# Side-chain changes in a minibinder against a HEPN AbiU2-like protein

The target was a HEPN AbiU2-like domain-containing protein from Vibrionaceae, possibly represented here by a single domain. Its binding site was largely helical, with aromatic and aliphatic side chains bordered by polar residues and loops.

Target sequence: MSLEESIDYKQSIKFEMLRAEFAFSEFYRACSVRLANPEWQPDEKIKLHHFDAYARWCGHMYEAFKAFLIINPEVEVEGNTRDVSKIDAEMQKETTNIISSMDFNQGEVQPILEASFSTALRQIRNKCSFHCTTERSAISLLQSFLNQHHNVLLVIYMKFRNTPEYIGLEGIDTFGEIERFFDISTLVGSES

Starting binder, 63 residues: MTKKEKLKKAREIAKLANEKEKAGDDSYIYDDDLMYIIIEAVLGKIDKVSDDALNDMLEKLKS

Here is the predicted structure of the unmutated complex.
Amino acid sequence: MSLEESIDYKQSIKFEMLRAEFAFSEFYRACSVRLANPEWQPDEKIKLHHFDAYARWCGHMYEAFKAFLIINPEVEVEGNTRDVSKIDAEMQKETTNIISSMDFNQGEVQPILEASFSTALRQIRNKCSFHCTTERSAISLLQSFLNQHHNVLLVIYMKFRNTPEYIGLEGIDTFGEIERFFDISTLVGSES
Amino acid sequence: MTKKEKLKKAREIAKLANEKEKAGDDSYIYDDDLMYIIIEAVLGKIDKVSDDALNDMLEKLKS
Repeated sequence: MSLEESIDYKQSIKFEMLRAEFAFSEFYRACSVRLANPEWQPDEKIKLHHFDAYARWCGHMYEAFKAFLIINPEVEVEGNTRDVSKIDAEMQKETTNIISSMDFNQGEVQPILEASFSTALRQIRNKCSFHCTTERSAISLLQSFLNQHHNVLLVIYMKFRNTPEYIGLEGIDTFGEIERFFDISTLVGSES
Repeated sequence: MTKKEKLKKAREIAKLANEKEKAGDDSYIYDDDLMYIIIEAVLGKIDKVSDDALNDMLEKLKS
């Protein structure tokens, strides 16, 4: 992989992390609002919107993590970028490393990595984030992932977000095309 | 604290965080300790969050 290809790939990873951050913020704010207002009953459309934000977060995190594993010279997936079993195994291994590297404050519980984590995350990416498929099946997958794997993914997300040099993003700028696209001042009302 | 008492504190924490965000301070959205409290509460697992973690977060949000 050339230096230019590696830099382009890293810009794509950074873009996926920004999209993950937007999606997570939508979901997390919804959780906070619902917890603060137990009497309030959001309608099903609002609930589906926030579960869709969760699915997007999972999907973008999977793409960022997979791409990191592919470009990392210390990871043995080179030449096997389409080998799902190899990527799943390396993702499980690297997740163990991430959890081991983090300091958990007094009173925090270290998340437990289940053997099914990477497979479950990939299934959400495949079924929930990118295709119009059976929505009932996707909701069941999302709920199961939230119950079993969320805290592991959250730790990975915080590591990638807080320590971008860990995934090789030190000094990597956002795509200039994004800035030019979003420089339409009359259309942008954003929140993160 | 009991699970019920912890949940009540987690709801107060969420309320304070929402008030700060409405006031234009969204820095708490990215606070790792707040994230854990909110998510554990929503998942029905607030009993796994320590008394100190809840009390420290309340103090931080009230400051």

All structures and binding effects were computed, not measured. Each mutant was compared with the parent sequence, meaning the best design up to that point.

## The first helix and the loops

With Ala14 to Gln, Asp26 to Glu, Tyr30 to Phe and Leu43 to Thr, the binder was predicted to bind less avidly, and no reliable bound arrangement emerged. In the parent sequence, Ala14 had rested on target Leu35 and Ala36, Tyr30 on target Glu21 and Arg161, and Leu43 on target Leu146, while Asp26 had no consistent contact. Crowding at position 14 or lost packing at 43 was plausible, but neither was isolated.

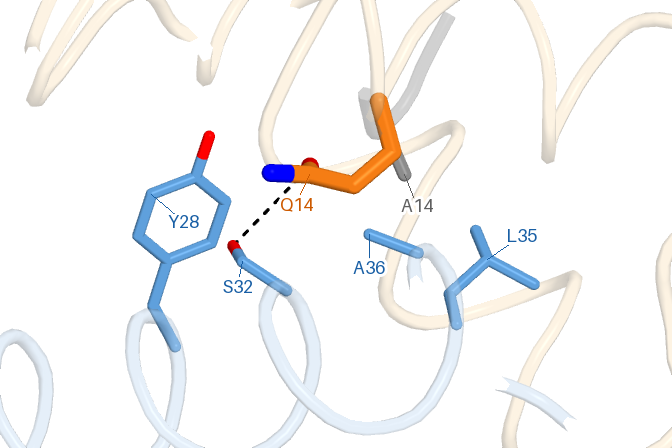
Ala14 to Gln near target Tyr28, Ser32, Leu35 and Ala36, with the old side chain gray, the new one orange and target residues blue. These views use one predicted model apiece and draw its polar contacts as dashes; the discussion ignores those that don't recur across predictions.

On the next prediction, Lys15 to Phe in the first helix left binding about the same. Both side chains only grazed target Ala36, so the ring apparently found little surface to cover. Small gains elsewhere, including binder Ile39 against target Phe24, brought no clear benefit.

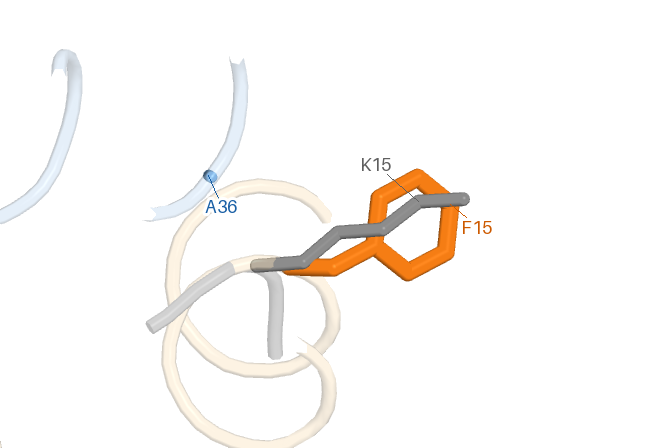
Lys15 to Phe beside target Ala36.

Ala14 to Tyr, Tyr30 to Arg, Lys45 to Asn and Ser50 to Ile were together likely to be highly detrimental to binding. The complex could not be modelled with confidence. Tyrosine may have been too large for the space against target Leu35 and Ala36, and Arg30 may have been repelled by target Arg161. The mutations also altered Lys45, which had bonded to the target Asn147 backbone, and Ser50, at the edge of target Gly107, so the cause remained open.

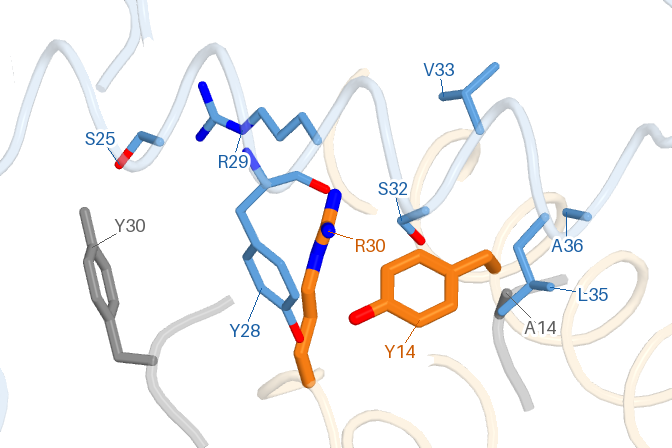
Ala14 to Tyr and Tyr30 to Arg, overlaid on the parent's pose near target Ser25, Tyr28, Arg29, Ser32, Val33, Leu35 and Ala36.

The Arg11 to Tyr mutant was predicted to keep its affinity. Tyrosine lay against target Leu35 and Pro38 as arginine had, suggesting that this first-helix position supplied nonpolar surface and did not depend on charge.

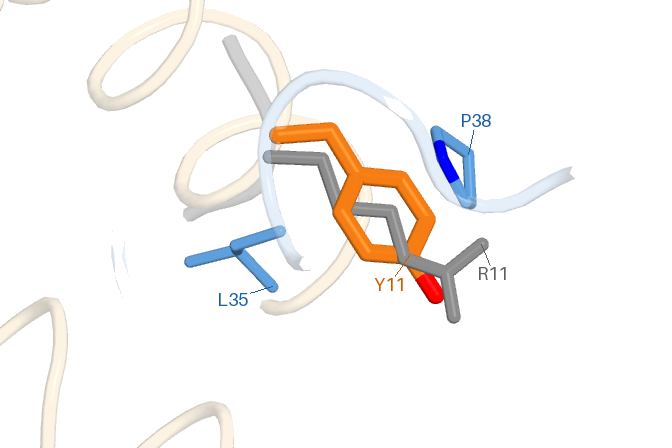
Arg11 to Tyr against target Leu35 and Pro38.

For Lys45 to Asn alone, modelled binding was essentially unaffected. The shorter loop residue lost its hydrogen bond to the target Asn147 backbone, and binder Glu40 lost its bond to target Asn151, while binder Lys15 settled onto target Ala36. Those bonds seemed dispensable in this setting.

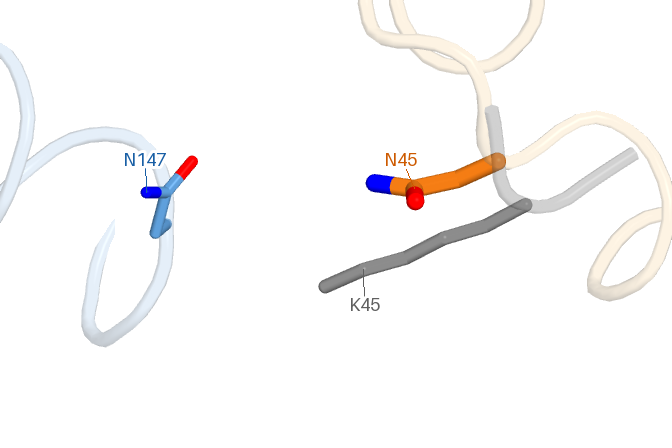
Lys45 to Asn near target Asn147.

With Asn18 to Asp, Ile29 to Phe, Tyr36 to Lys and Lys48 to Ser, the binder was expected to bind much as before. Position 18 gave up its hydrogen bonds to target Ser32, while Phe29 took over the isoleucine's packing on target Tyr28 and Arg29. Positions 36 and 48 made only glancing contacts before and after. Offsetting effects could not be excluded, and none of the mutations so far was retained.

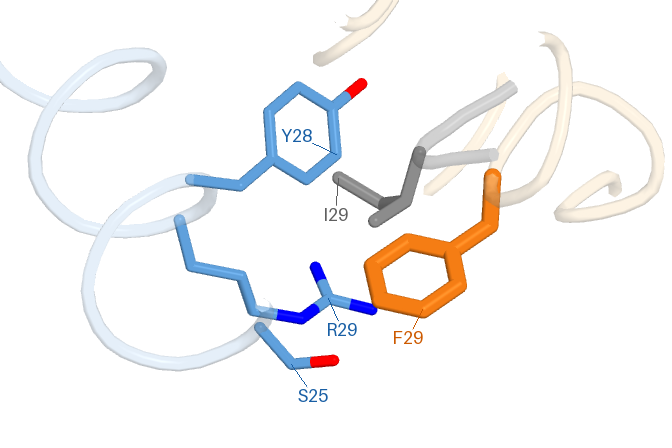
Ile29 to Phe near target Ser25, Tyr28 and Arg29.

## The second helix

On prediction, Met35 to Tyr made binding little different and was not kept. The ring preserved contact with target Phe24 and Tyr28 and exchanged target Leu154 for Met158, while binder Lys45 lost its backbone partner. One nonpolar contact had apparently substituted for another.

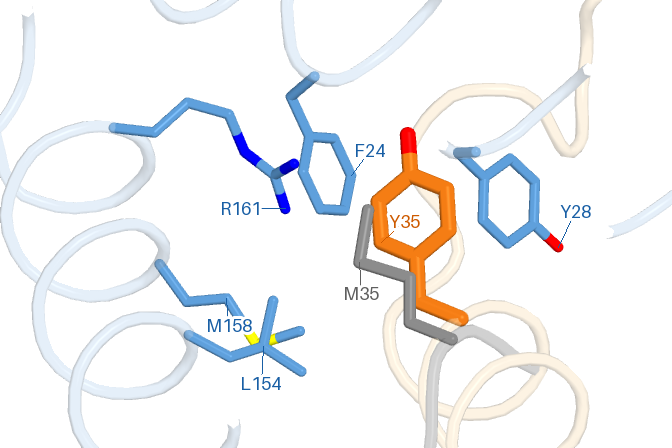
Met35 to Tyr among target Phe24, Tyr28, Leu154, Met158 and Arg161.

Glu40 to Asn was likely to be beneficial for binding, and this mutant became the parent sequence. Both residues hydrogen-bonded to target Asn151, so the contacts did not explain the gain. A shorter, neutral amide may have formed that bond at a lower cost in lost flexibility and solvation.

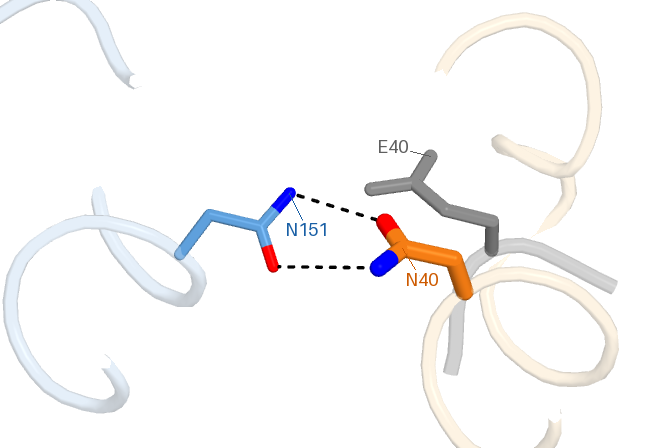
Glu40 to Asn beside target Asn151.

The Val42 to Asp mutant gained greatly in predicted affinity and was carried forward. Valine had packed only on target Cys31. Aspartate kept that contact and formed a salt bridge with target Arg34, probably supplying a charge partner that valine could not. Elsewhere, binder Lys15 closed onto target Ala36, and binder Asn18 lost its bond to the target Ser32 backbone.

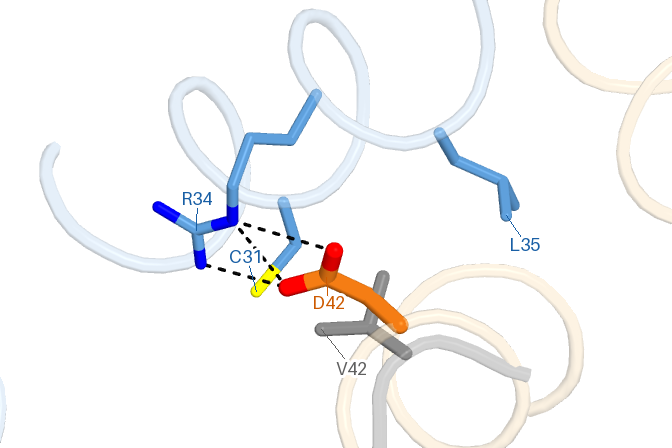
Val42 to Asp near target Cys31, Arg34 and Leu35.

## The flanks and the nonpolar center

With Arg11 to Tyr, Ile29 to Met, Lys45 to Leu and Ala53 to Met combined, computed binding suffered. Tyr11 retained target Leu35 but not Pro38, and Met29 reproduced the isoleucine's contacts. Leu45 lost the lysine's packing and its hydrogen bonds to the backbone of target Leu146 and Asn147. Met53, in the third helix, newly touched target Glu108. Because Tyr11 and the loss of Lys45 had each been tolerated in the starting design, no single cause could be assigned.

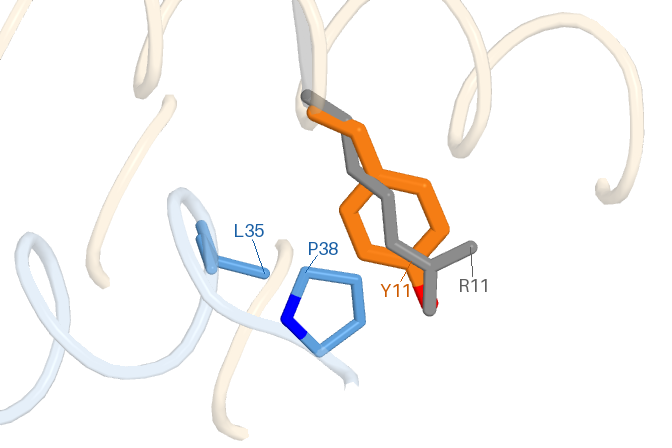
Arg11 to Tyr beside target Leu35 and Pro38.

With Lys15 to Gln, Asp33 to Ser, Ile38 to Arg and Leu43 to Thr, the binder was predicted to bind far less avidly, and its placement became uncertain. Lys15 had lain on target Ala36, and Asp33 had no stable partner. Ile38 had nestled among target Tyr28, Cys31, Ser32 and Leu35, and Leu43 against target Phe27, Leu146 and His150. Putting a long, charged residue and a small, polar one into these central positions was a plausible, though unproven, explanation.

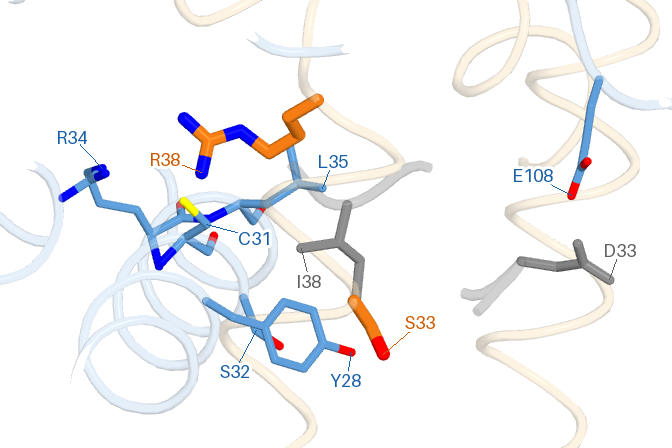
Ile38 to Arg and Asp33 to Ser, overlaid on the parent's pose near target Tyr28, Cys31, Ser32, Arg34, Leu35 and Glu108.

## The two ends of the second helix

According to the prediction, Asp32 to Tyr made binding weaker. Aspartate had packed on target Met158, formed a salt bridge with target Arg161 and hydrogen-bonded to target Asn162. Tyrosine kept the packing and reached target Leu154 but lost both polar interactions, which the added nonpolar contact apparently could not replace.

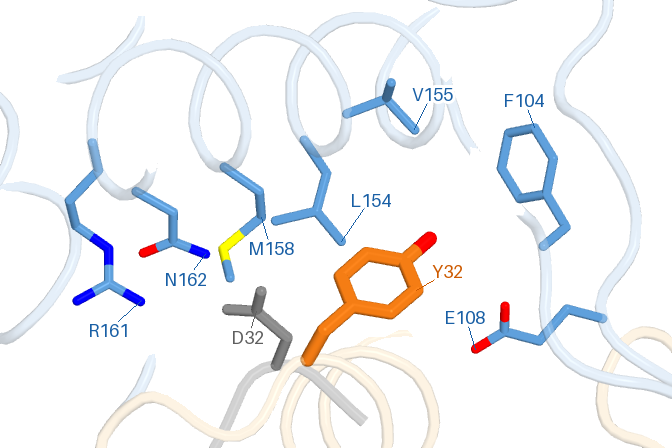
Asp32 to Tyr near target Phe104, Glu108, Leu154, Val155, Met158, Arg161 and Asn162.

Leu43 to Arg, at the other end of the helix, was likely to be detrimental to binding. Arginine still touched target Leu146 but no longer Phe27 or His150, and binder Lys45 lost its bond to the target Leu146 backbone. The patch seemed better suited to a compact hydrophobic residue, and target Arg34 may also have disfavored a positive neighbor.

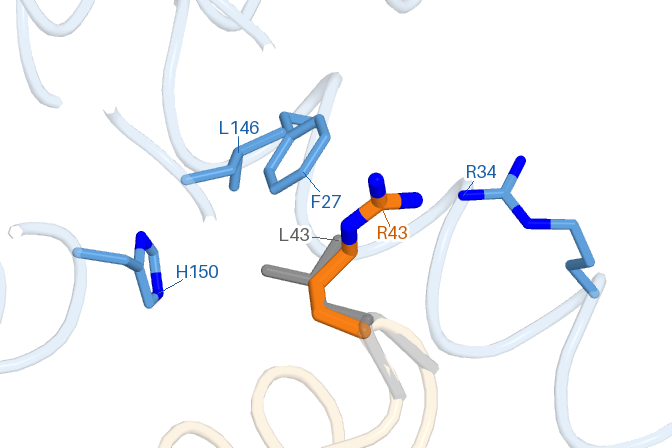
Leu43 to Arg near target Phe27, Arg34, Leu146 and His150.

The Asp33 to Thr mutant was expected to keep its affinity. Aspartate had no persistent contact in this parent, and threonine merely brushed target Glu108, consistent with a peripheral position. The parent sequence stayed unchanged through these tests.

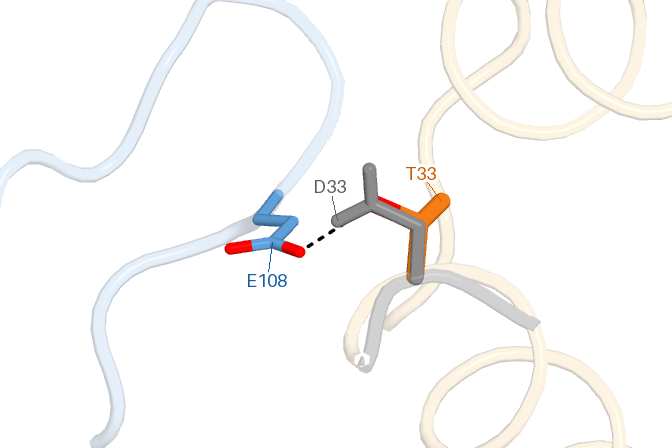
Asp33 to Thr near target Glu108.

## The surroundings of target Arg161

For Tyr30 to Asp, Asp33 to Thr, Met35 to Gln and Ser50 to Thr together, predicted binding improved, and the mutant became the parent sequence. Asp30 gave up the tyrosine's packing on target Ser25 and Tyr28 for a salt bridge and a backbone hydrogen bond with target Arg161, despite lying near the like-charged target Glu21. Gln35 preserved the methionine's packing on target Phe24 and Tyr28 and also hydrogen-bonded to Arg161.

Thr50 packed on target Gly107 and bonded to it backbone to backbone, replacing the serine's bond to the target Gln106 backbone. Thr33 had no steady partner, while binder Tyr36 gained packing on target Glu108 and Leu154. Fuller engagement of Arg161 offered a reasonable explanation, but the gain could be credited only to the set.

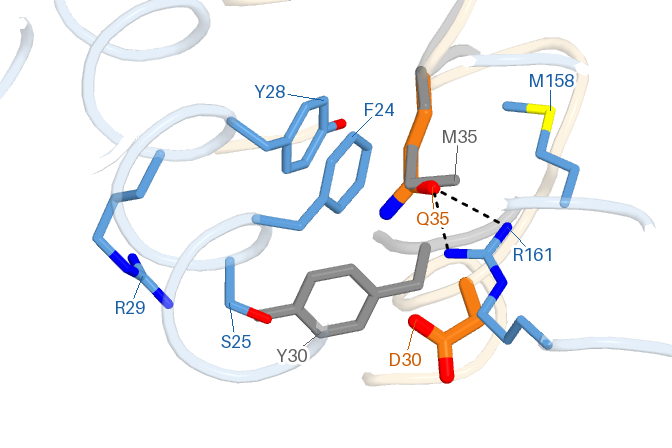
Met35 to Gln and Tyr30 to Asp near target Phe24, Ser25, Tyr28, Arg29, Met158 and Arg161.

With Asp32 to Asn, the binder was predicted to bind about as before, and the mutation was not adopted. Asparagine retained contact with target Met158 and Asn162 and replaced the salt bridge to target Arg161 with a hydrogen bond. Taken with the tyrosine result, this suggested that compact hydrogen-bonding geometry mattered more than charge, at least with binder Asp30 also engaging the arginine.

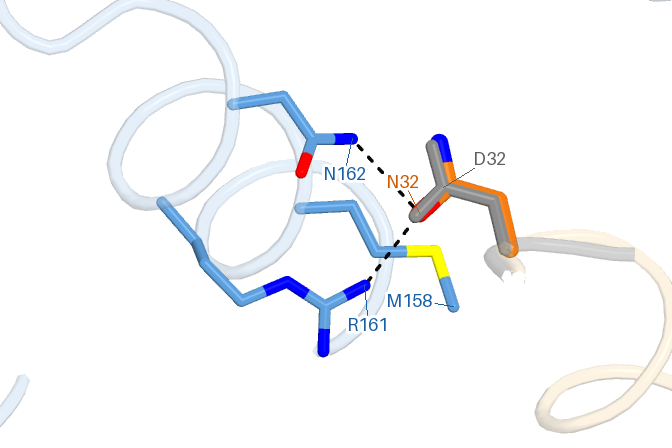
Asp32 to Asn among target Met158, Arg161 and Asn162.

## The final design and the target's preferences

The best design carried Tyr30 to Asp, Asp33 to Thr, Met35 to Gln, Glu40 to Asn, Val42 to Asp and Ser50 to Thr. Its interface was modelled with confidence, and its predicted binding was far better than that of the starting binder.

Final sequence: MTKKEKLKKAREIAKLANEKEKAGDDSYIDDDTLQYIIINADLGKIDKVTDDALNDMLEKLKS

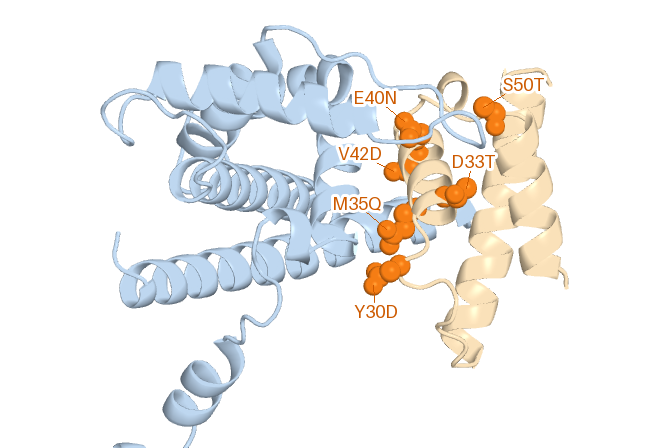
The final complex, with the target pale blue, the binder pale orange and side chains that differ from the start shown as orange spheres.

The predictions favored a hydrophobic second-helix face bordered by short polar residues. Binder Ile38, Ile39 and Leu43 covered the target surface formed by Phe24, Phe27, Tyr28, Cys31, Leu35, Leu146 and His150, although Ile39 was never varied. The clearest single gain came from binder Asp42 opposite target Arg34, and Asn was preferred to Glu at binder position 40, opposite target Asn151. Around target Arg161, the predictions favored Asp or Asn at binder position 32 and, as part of a larger set, Asp30 and Gln35. Binder positions 11, 15 and 33 were more permissive.

The predictions argued against Tyr at binder position 32 and Arg at 43. Larger residues at 14, Arg at 30 or 38, and Thr at 43 also warranted caution, although they appeared only in combinations that lost predicted affinity.